Substitutions in a nanobody designed against the chaperone NapD

The target is the chaperone NapD from Burkholderiales.

Target sequence: MTLPPTSGSSPPAELAPEIHIAGVLVHCRPAALARVERSVAALERAEPFQSSDDGKLVVVVESASSAGVVETIDAMRELPGVLDVSLVYQHAEPASSLEQEIDP

Starting nanobody, numbered sequentially rather than by an antibody scheme: QVQLVESGGGLVQAGGSLRLSCAASGFDVDVWRMEWYRQAPGKEREGLAILHAGGHGTRYADSVKGRFTISRDNAKNTVYLQMNSLKPEDTAVYYCNVLMLEPNFRLRRYWGQGTQVTVSA

Predicted structure:
């Protein structure tokens, strides 16, 4: 994993792009679940993955930066019907990781 | 174990159509996020189409919207990419992948080996 470029100069062209992927647990009232799922699905960087009738929703957040993940989590906390948002899991991977998995 | 096998690639004339298949084993294609990507020689891989987890619909890259369609057949546990109005710039190796939430709440991405699509002028 490479560190992000520092401020004050152009990022070096040789830095590999990264994809940040987070698993997020959203709690809402059961009656709000369908609305919260739709609202989450409308967010640019978020996707509902699994839900339960008791108001728990697992959301995957994907962004080019950790700041984008945080912004998306903060946006979910502001959605009507959301009681709590917890980051469960996060990692970063290189955008080109596919090449290593497909080598014959 | 999780496995993805792409097929259906080949040589096709510009303006033609091709249907790619992604046969999955070890998981159900209707539960998790399924994606198609491509990578042309010397270029970064490009995400093309997403079949969202849990029936939340599809999304397409602007470069293929209106020409490509992702779909699934749950009985065959297979995801498809229907490619219409193909252009020489669609020439690439095409890959499918799945993004899964594993029991320890870790997100894992599994890739197929890819299938070559070549579009001649």
């Amino acid at each position: 994993m490479t560190l992000p470029p520092t401020s004050g100069s152009s990022p070096p062209a040789e830095l590999a792009p990264e994809i940040h992927i987070a698993g997020v647990l959203v709690h809402c009232r059961p009656a709000a679940l369908a609305r919260v799922e739709r609202s989450v699905a409308a967010l640019e960087r978020a996707e509902p993955f699994q839900s339960s009738d008791d108001g728990k929703l697992v959301v995957v957040v994907e962004s080019a930066s950790s700041a984008g993940v945080v912004e998306t989590i903060d946006a979910m906390r502001e959605l009507p019907g959301v009681l709590d948002v917890s980051l469960v899991y996060q990692h970063a991977e290189p955008a080109s990781s596919l090449e290593q998995e497909i080598d014959p | 174990q999780v496995q993805l096998v792409e097929s259906g690639g080949g040589l096709v004339q510009a303006g033609g159509s091709l249907r790619l298949s992604c046969a999955a084993s070890g998981f159900d294609v209707d539960v998790w996020r399924m994606e198609w990507y491509r990578q042309a020689p010397g270029k970064e891989r490009e995400g093309l189409a997403i079949l969202h987890a849990g029936g939340h619909g599809t999304r397409y890259a602007d470069s293929v919207k209106g020409r490509f369609t992702i779909s699934r057949d749950n009985a065959k546990n297979t995801v498809y990419l229907q490619m219409n109005s193909l252009k020489p710039e669609d020439t690439a190796v095409y890959y499918c992948n799945v993004l899964m939430l594993e029991p320890n709440f870790r997100l894992r991405r599994y890739w197929g080996q890819g299938t070559q699509v070549t579009v001649s002028a």

All structures and outcomes here are computed predictions, and none has been checked by experiment.

1. The starting nanobody is the first template. It receives A53P in CDR2 and R106Y in CDR3. The model cannot place the template reliably on the target, so neither old residue has known contacts. The pair is predicted to be damaging. This design has no dependable placement either, which leaves no structural explanation, and the template is unchanged.

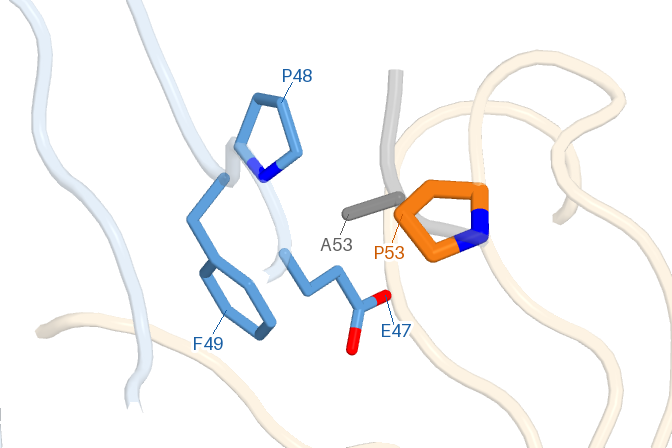
The A53P substitution near target E47, P48 and F49, with the old side chain in gray, the new one in orange and target residues in blue. Each close-up shows one of several predicted models, with close polar atoms joined by dashes; only those that persist from model to model count as bonds in the text.

2. F105K and L107M alter two hydrophobic CDR3 residues, neither of which has an established partner on the target. The modelled interaction gets weaker. Lysine adds a charge and methionine adds flexibility, but the binding mode remains uncertain and neither can be singled out as the cause. Both are dropped.

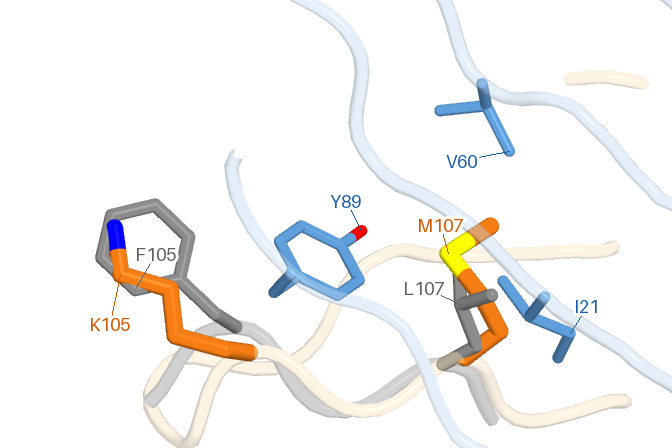
F105K and L107M with target I21, V60 and Y89, the old binder overlaid on the new pose.

3. L101W and L107I replace two CDR3 leucines, again without known contacts, with a large aromatic residue and a branched isomer of leucine. Together they are predicted to weaken binding. The design still has no well-defined position on the target, so contacts cannot account for the result, and it is set aside.

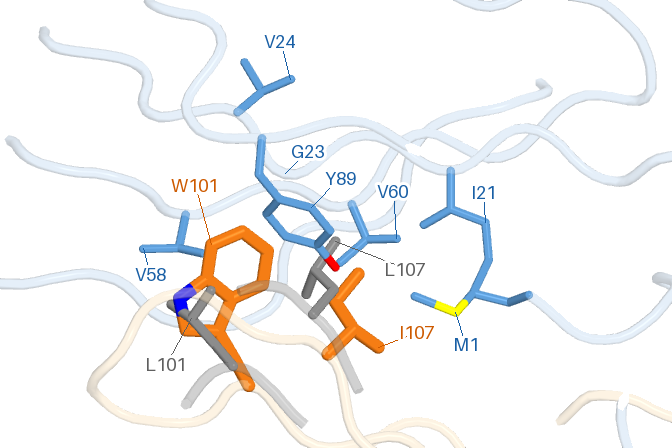
L101W and L107I among target residues including I21, V58, V60 and Y89.

4. R106L and R109D remove two CDR3 arginines, whose partners are also unknown, and introduce a negative charge. This combination is predicted to be damaging. The loop becomes considerably less positive, although without a trustworthy complex the role of charge cannot be judged. The starting nanobody remains the template.

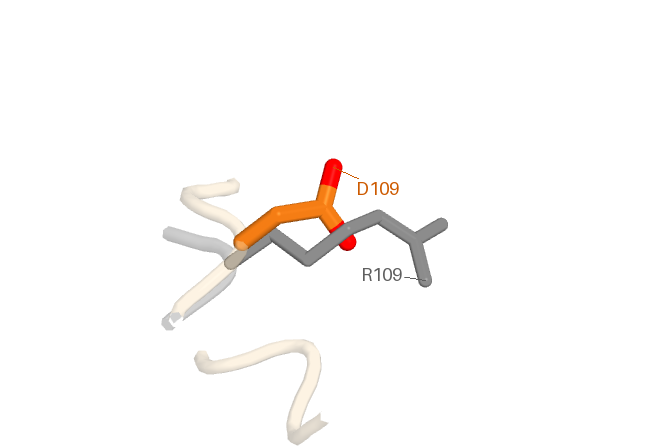
R109D with the old binder overlaid on the new pose, and no target residue near enough to be drawn.

5. L107P is made alone, at a CDR3 leucine with no assignable contacts. The modelled interaction gets much stronger. The nanobody now has a defined binding mode, in which P107 lies against target I21, A22, G23 and Y89. Proline restricts the backbone and presents a compact, nonpolar ring. It probably helps to shape the loop while fitting closely over the small alanine and glycine of the target strand. This design becomes the template.

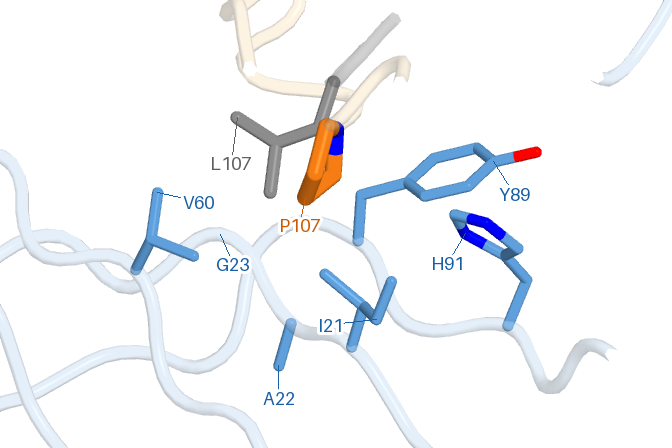
L107P beside target I21, A22, G23, V60, Y89 and H91.

6. The next design combines L101W and R106Y in CDR3. In the template, L101 sits against target F49, V58 and V60, while R106 rests on target Y89 and forms a hydrogen bond with it. The pair is predicted to weaken binding greatly. The model no longer places the nanobody reliably. Tryptophan may be too bulky for the hydrophobic site that leucine fills, and tyrosine may not reproduce the arginine's contacts, but the two effects cannot be separated. Neither substitution is kept.

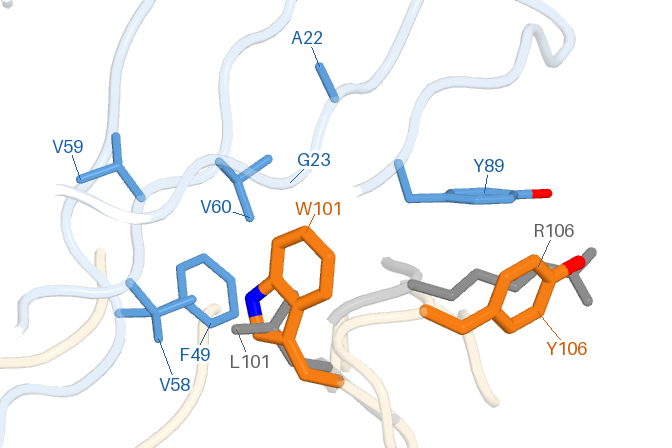
L101W and R106Y with target residues including F49, V58, V60 and Y89.

7. R106I and R109D change the two CDR3 arginines. R106 contacts target Y89, and R109 forms salt bridges with target E62 and E93. The design is predicted to be severely damaging to the interaction, and its placement becomes uncertain. An aspartate at 109 would face two glutamates, plausibly turning attraction into repulsion, and the isoleucine side chain cannot form a hydrogen bond with Y89. Either change could contribute, and the template stays as it is.

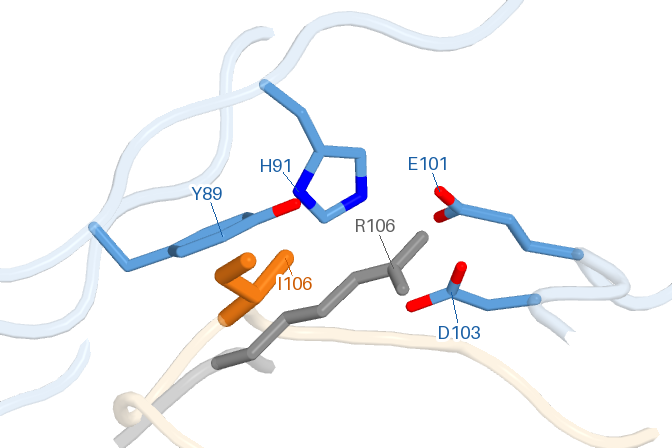
R106I with target Y89, H91, E101 and D103, the variant overlaid on the earlier design's pose.

8. N104G and R109Y are introduced together in CDR3. N104 only grazes target V88, whereas R109 pairs with target E62 and E93. The substitutions are predicted to be advantageous. G104 makes only marginal contact with target V88 and Y89. Y109 gives up the salt bridges but lies against target I21 and L98 and forms a hydrogen bond with E62. Elsewhere, binder R45 gains a hydrogen bond to the backbone of target L98, P107 reaches target V60, and R106 loses its hydrogen bond to Y89. Tyrosine seems suited to a site that mixes nonpolar and acidic groups, although glycine may also help by letting the loop turn more easily. Both substitutions enter the template.

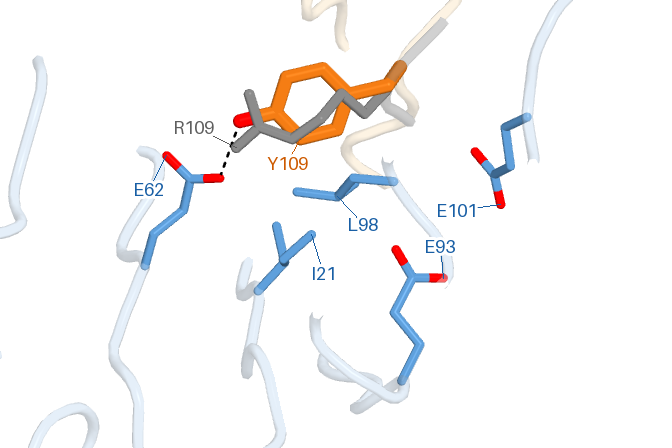
R109Y with target I21, E62, E93, L98 and E101.

9. D30S in CDR1 is paired with H52K in CDR2. D30 has no persistent contact with the target, while H52 lies against target E47 and forms a hydrogen bond with it. The pair is predicted to strengthen binding. S30 likewise has no lasting partner, and K52 stays against E47 without the hydrogen bond, so direct contacts do not explain the gain. Both changes make the nanobody more positive, which may suit a target surface bearing several glutamates. Both are carried forward.

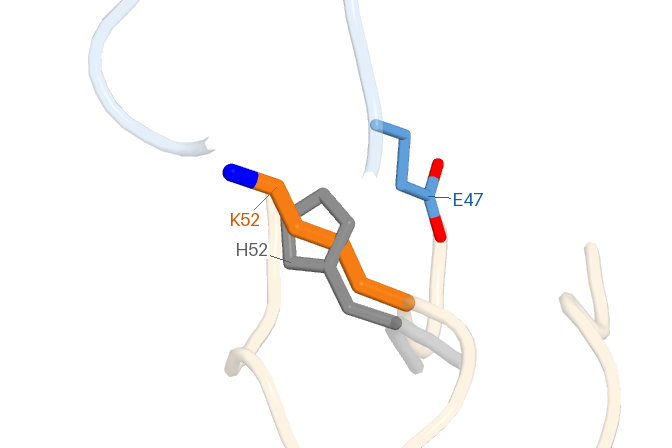
H52K beside target E47.

10. K52L in CDR2 accompanies F105L in CDR3. K52 rests on target E47, and F105 covers target L25, V58 and V88. The modelled interaction gets much weaker. L52 still touches E47, and L105 keeps V58 and V88 but no longer reaches L25. The nanobody shifts, so that binder R33 leaves target F49 and binder L101 leaves target Q50 and V58. A neutral, hydrophobic residue is probably a poorer neighbor for glutamate than lysine is, though this design cannot separate that effect from the smaller side chain at 105. The template is retained.

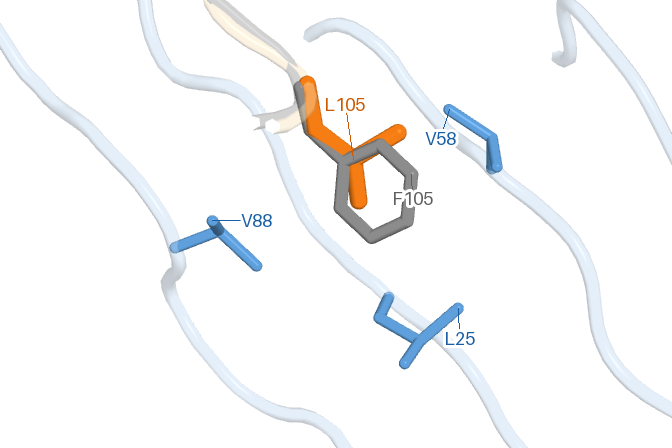
F105L with target L25, V58 and V88.

11. A53Y enlarges a CDR2 residue and L101V shortens one in CDR3. A53 touches target F49 and forms a backbone hydrogen bond with target E47, while L101 spans target F49, Q50, V58 and V60. The design is predicted to weaken binding. Y53 preserves the alanine's contacts and adds Q50, but V101 holds only F49. As the nanobody moves, its W32 loses target Q50, its R33 loses F49, and its H56 loses a hydrogen bond to target E37. Binder Y109 settles against target E62, but binder E35 also approaches that like charge. Valine appears too short to span the hydrophobic patch, and the larger tyrosine may contribute to the displacement. Both substitutions are discarded.

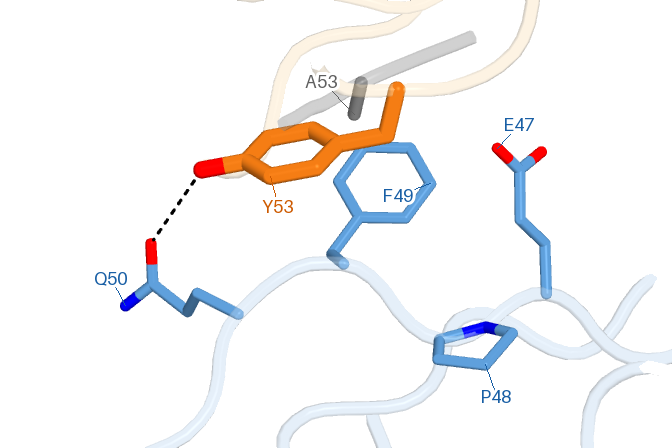
A53Y with target E47, P48, F49 and Q50.

12. A53Y is now combined with P107G. A53 contacts target E47 and F49, and P107 lies across target I21, A22, G23, V60 and Y89. The pair is predicted to be highly damaging, and no reliable binding mode remains. Glycine removes both the ring and its restraint on the backbone. Since the nanobody could still be placed with Y53 in design 11, the loss of proline is the likelier cause, although it is not tested alone here. The template keeps A53 and P107.

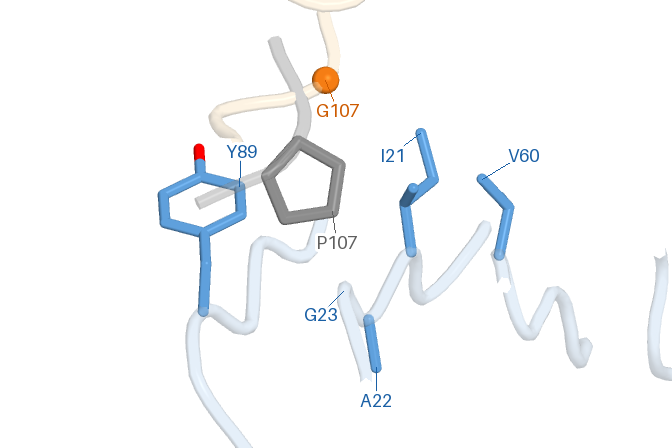
P107G with target I21, A22, G23, V60 and Y89.

13. R106L and Y109W are made in CDR3. In the current template, R106 rests on target Y89 and once more forms a hydrogen bond with it. Y109 touches target I21 and L98 and forms a hydrogen bond with target E62. The modelled interaction becomes far weaker, and the nanobody's position is uncertain. Leucine lacks the arginine's polar tip, while tryptophan is wider than tyrosine and holds its hydrogen bond donor in a different place. Either mismatch could matter, and neither substitution is adopted.

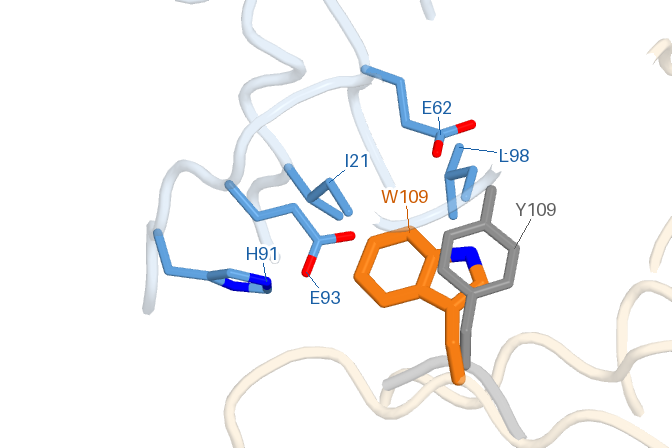
Y109W with target I21, E62, H91, E93 and L98, the variant overlaid on the earlier design's pose.

14. R106Y and Y109N change the same two residues, which contact target Y89 and target I21, E62 and L98, respectively. These substitutions are predicted to weaken binding sharply. Again the model finds no dependable placement. Asparagine is polar but probably too short to replace the tyrosine's ring and hydroxyl. However, every design that replaces R106 has fared worse, always alongside a second substitution, so the loss may equally arise there. The template is unchanged.

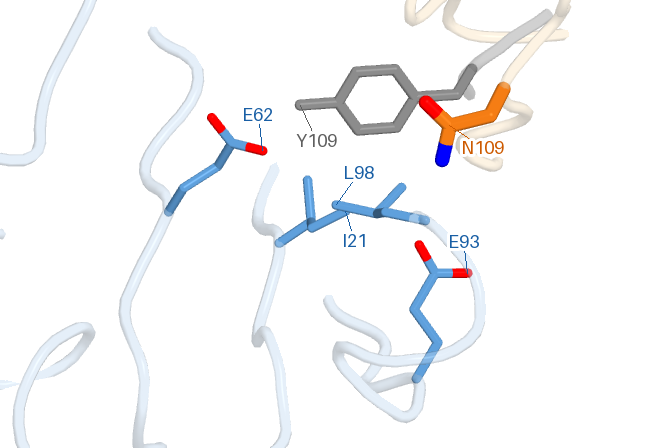
Y109N with target I21, E62, E93 and L98, the variant overlaid on the earlier design's pose.

15. L99V alone shortens a CDR3 residue that touches target F49. The substitution is predicted to be strongly damaging. V99 still touches F49, but the nanobody shifts: L101 loses target V60, and P107 loses target A22 and G23. Leucine at 99 therefore seems to support the arrangement of the loop as well as making its own contact, a role that the shorter valine, branched next to the backbone, may fill poorly. L99 is kept.

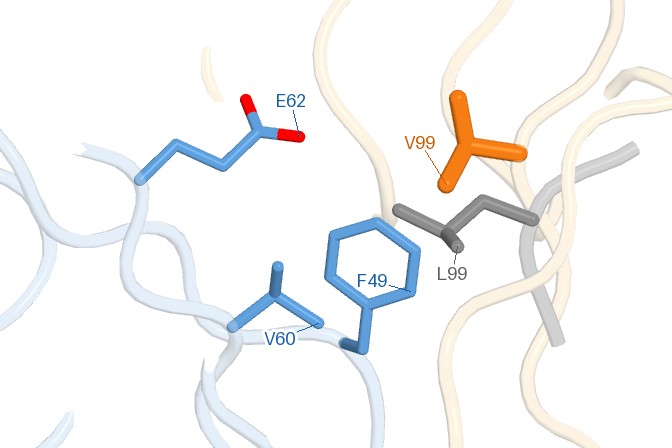
L99V with target F49, V60 and E62.

16. G54M in CDR2 is paired with F105L in CDR3. G54 has no persistent target contact, and F105 lies against target L25, V58 and V88. The modelled interaction gets stronger. The nanobody shifts, and M54 lies along target P48, F49 and Q50, while L105 touches V58 and V88 as it does in design 10. The flexible, nonpolar methionine plausibly helps by covering surface that glycine leaves unused. The comparison also suggests that the loss in design 10 owes more to K52L, although F105L is never tested alone. This design becomes the template.

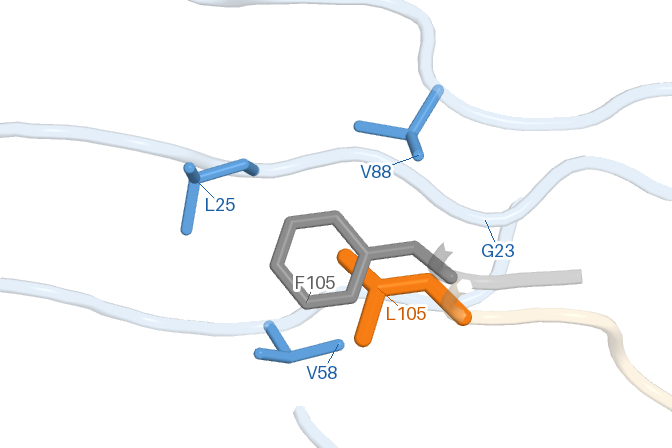
F105L with target G23, L25, V58 and V88.

17. P107H replaces the CDR3 proline that covers target I21, A22, G23, V60 and Y89. It is predicted to weaken binding substantially. H107 touches target F49, V60 and Y89 and forms hydrogen bonds with Y89, one involving backbone, but it loses I21, A22 and G23. The nanobody moves, bringing its R33 against target E47, while L101 loses F49 and V60 and L105 loses V58. The new hydrogen bonds apparently cannot make up for the close fit and loop shape that proline provides. P107 is retained.

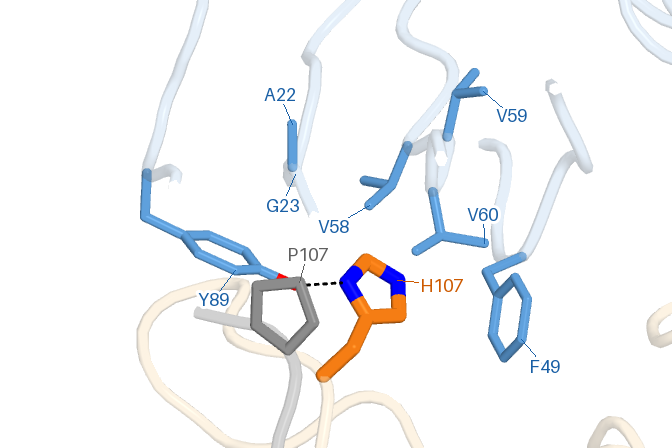
P107H with target residues including A22, G23, F49, V60 and Y89.

Design 16 is the best overall. It carries D30S, H52K, G54M, N104G, F105L, L107P and R109Y, has a confidently modelled interface, and is predicted to bind far more strongly than the starting nanobody.

Its sequence: QVQLVESGGGLVQAGGSLRLSCAASGFDVSVWRMEWYRQAPGKEREGLAILKAMGHGTRYADSVKGRFTISRDNAKNTVYLQMNSLKPEDTAVYYCNVLMLEPGLRPRYYWGQGTQVTVSA

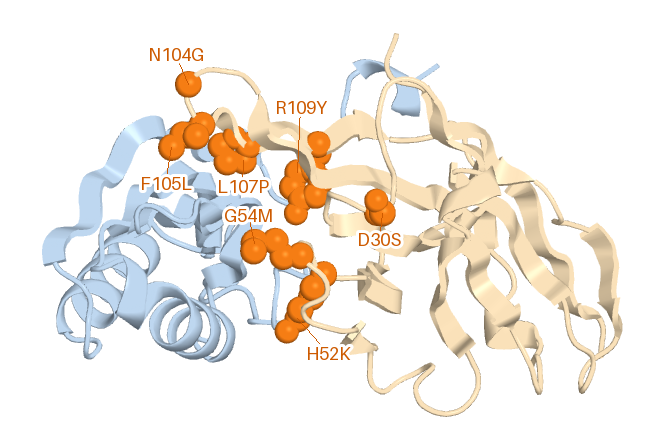
The final complex, with the target in pale blue, the binder in pale orange and the side chains that differ from the start as orange spheres.

For this target, the predictions favor a binder that covers the exposed face of the NapD strands with closely fitting nonpolar side chains. The clearest preferences, each shown by single substitutions, are proline at binder position 107, over target I21, A22, G23, V60 and Y89, and leucine at 99, against target F49. Binder W32, R33, A53, M54 and L101 also gather around F49, with L101 extending to target V58 and V60 and L105 reaching V58 and V88. Paired substitutions suggest that leucine is the appropriate size at 101 and that methionine is useful at 54.

Around this core, the predictions favor positive or hydrogen-bonding groups facing the target's glutamates. Binder R33 forms salt bridges with target E47 and E62, K52 lies beside E47, H56 forms a hydrogen bond with target E37, and Y109 joins a hydrogen bond to E62 with contact to target I21. Arginine at 106, against target Y89, appears worth keeping. The predictions argue most firmly against replacing P107 or shortening L99. With less certainty, they also disfavor tryptophan or valine at 101, leucine at 52, tyrosine at 53, and aspartate, asparagine or tryptophan at 109.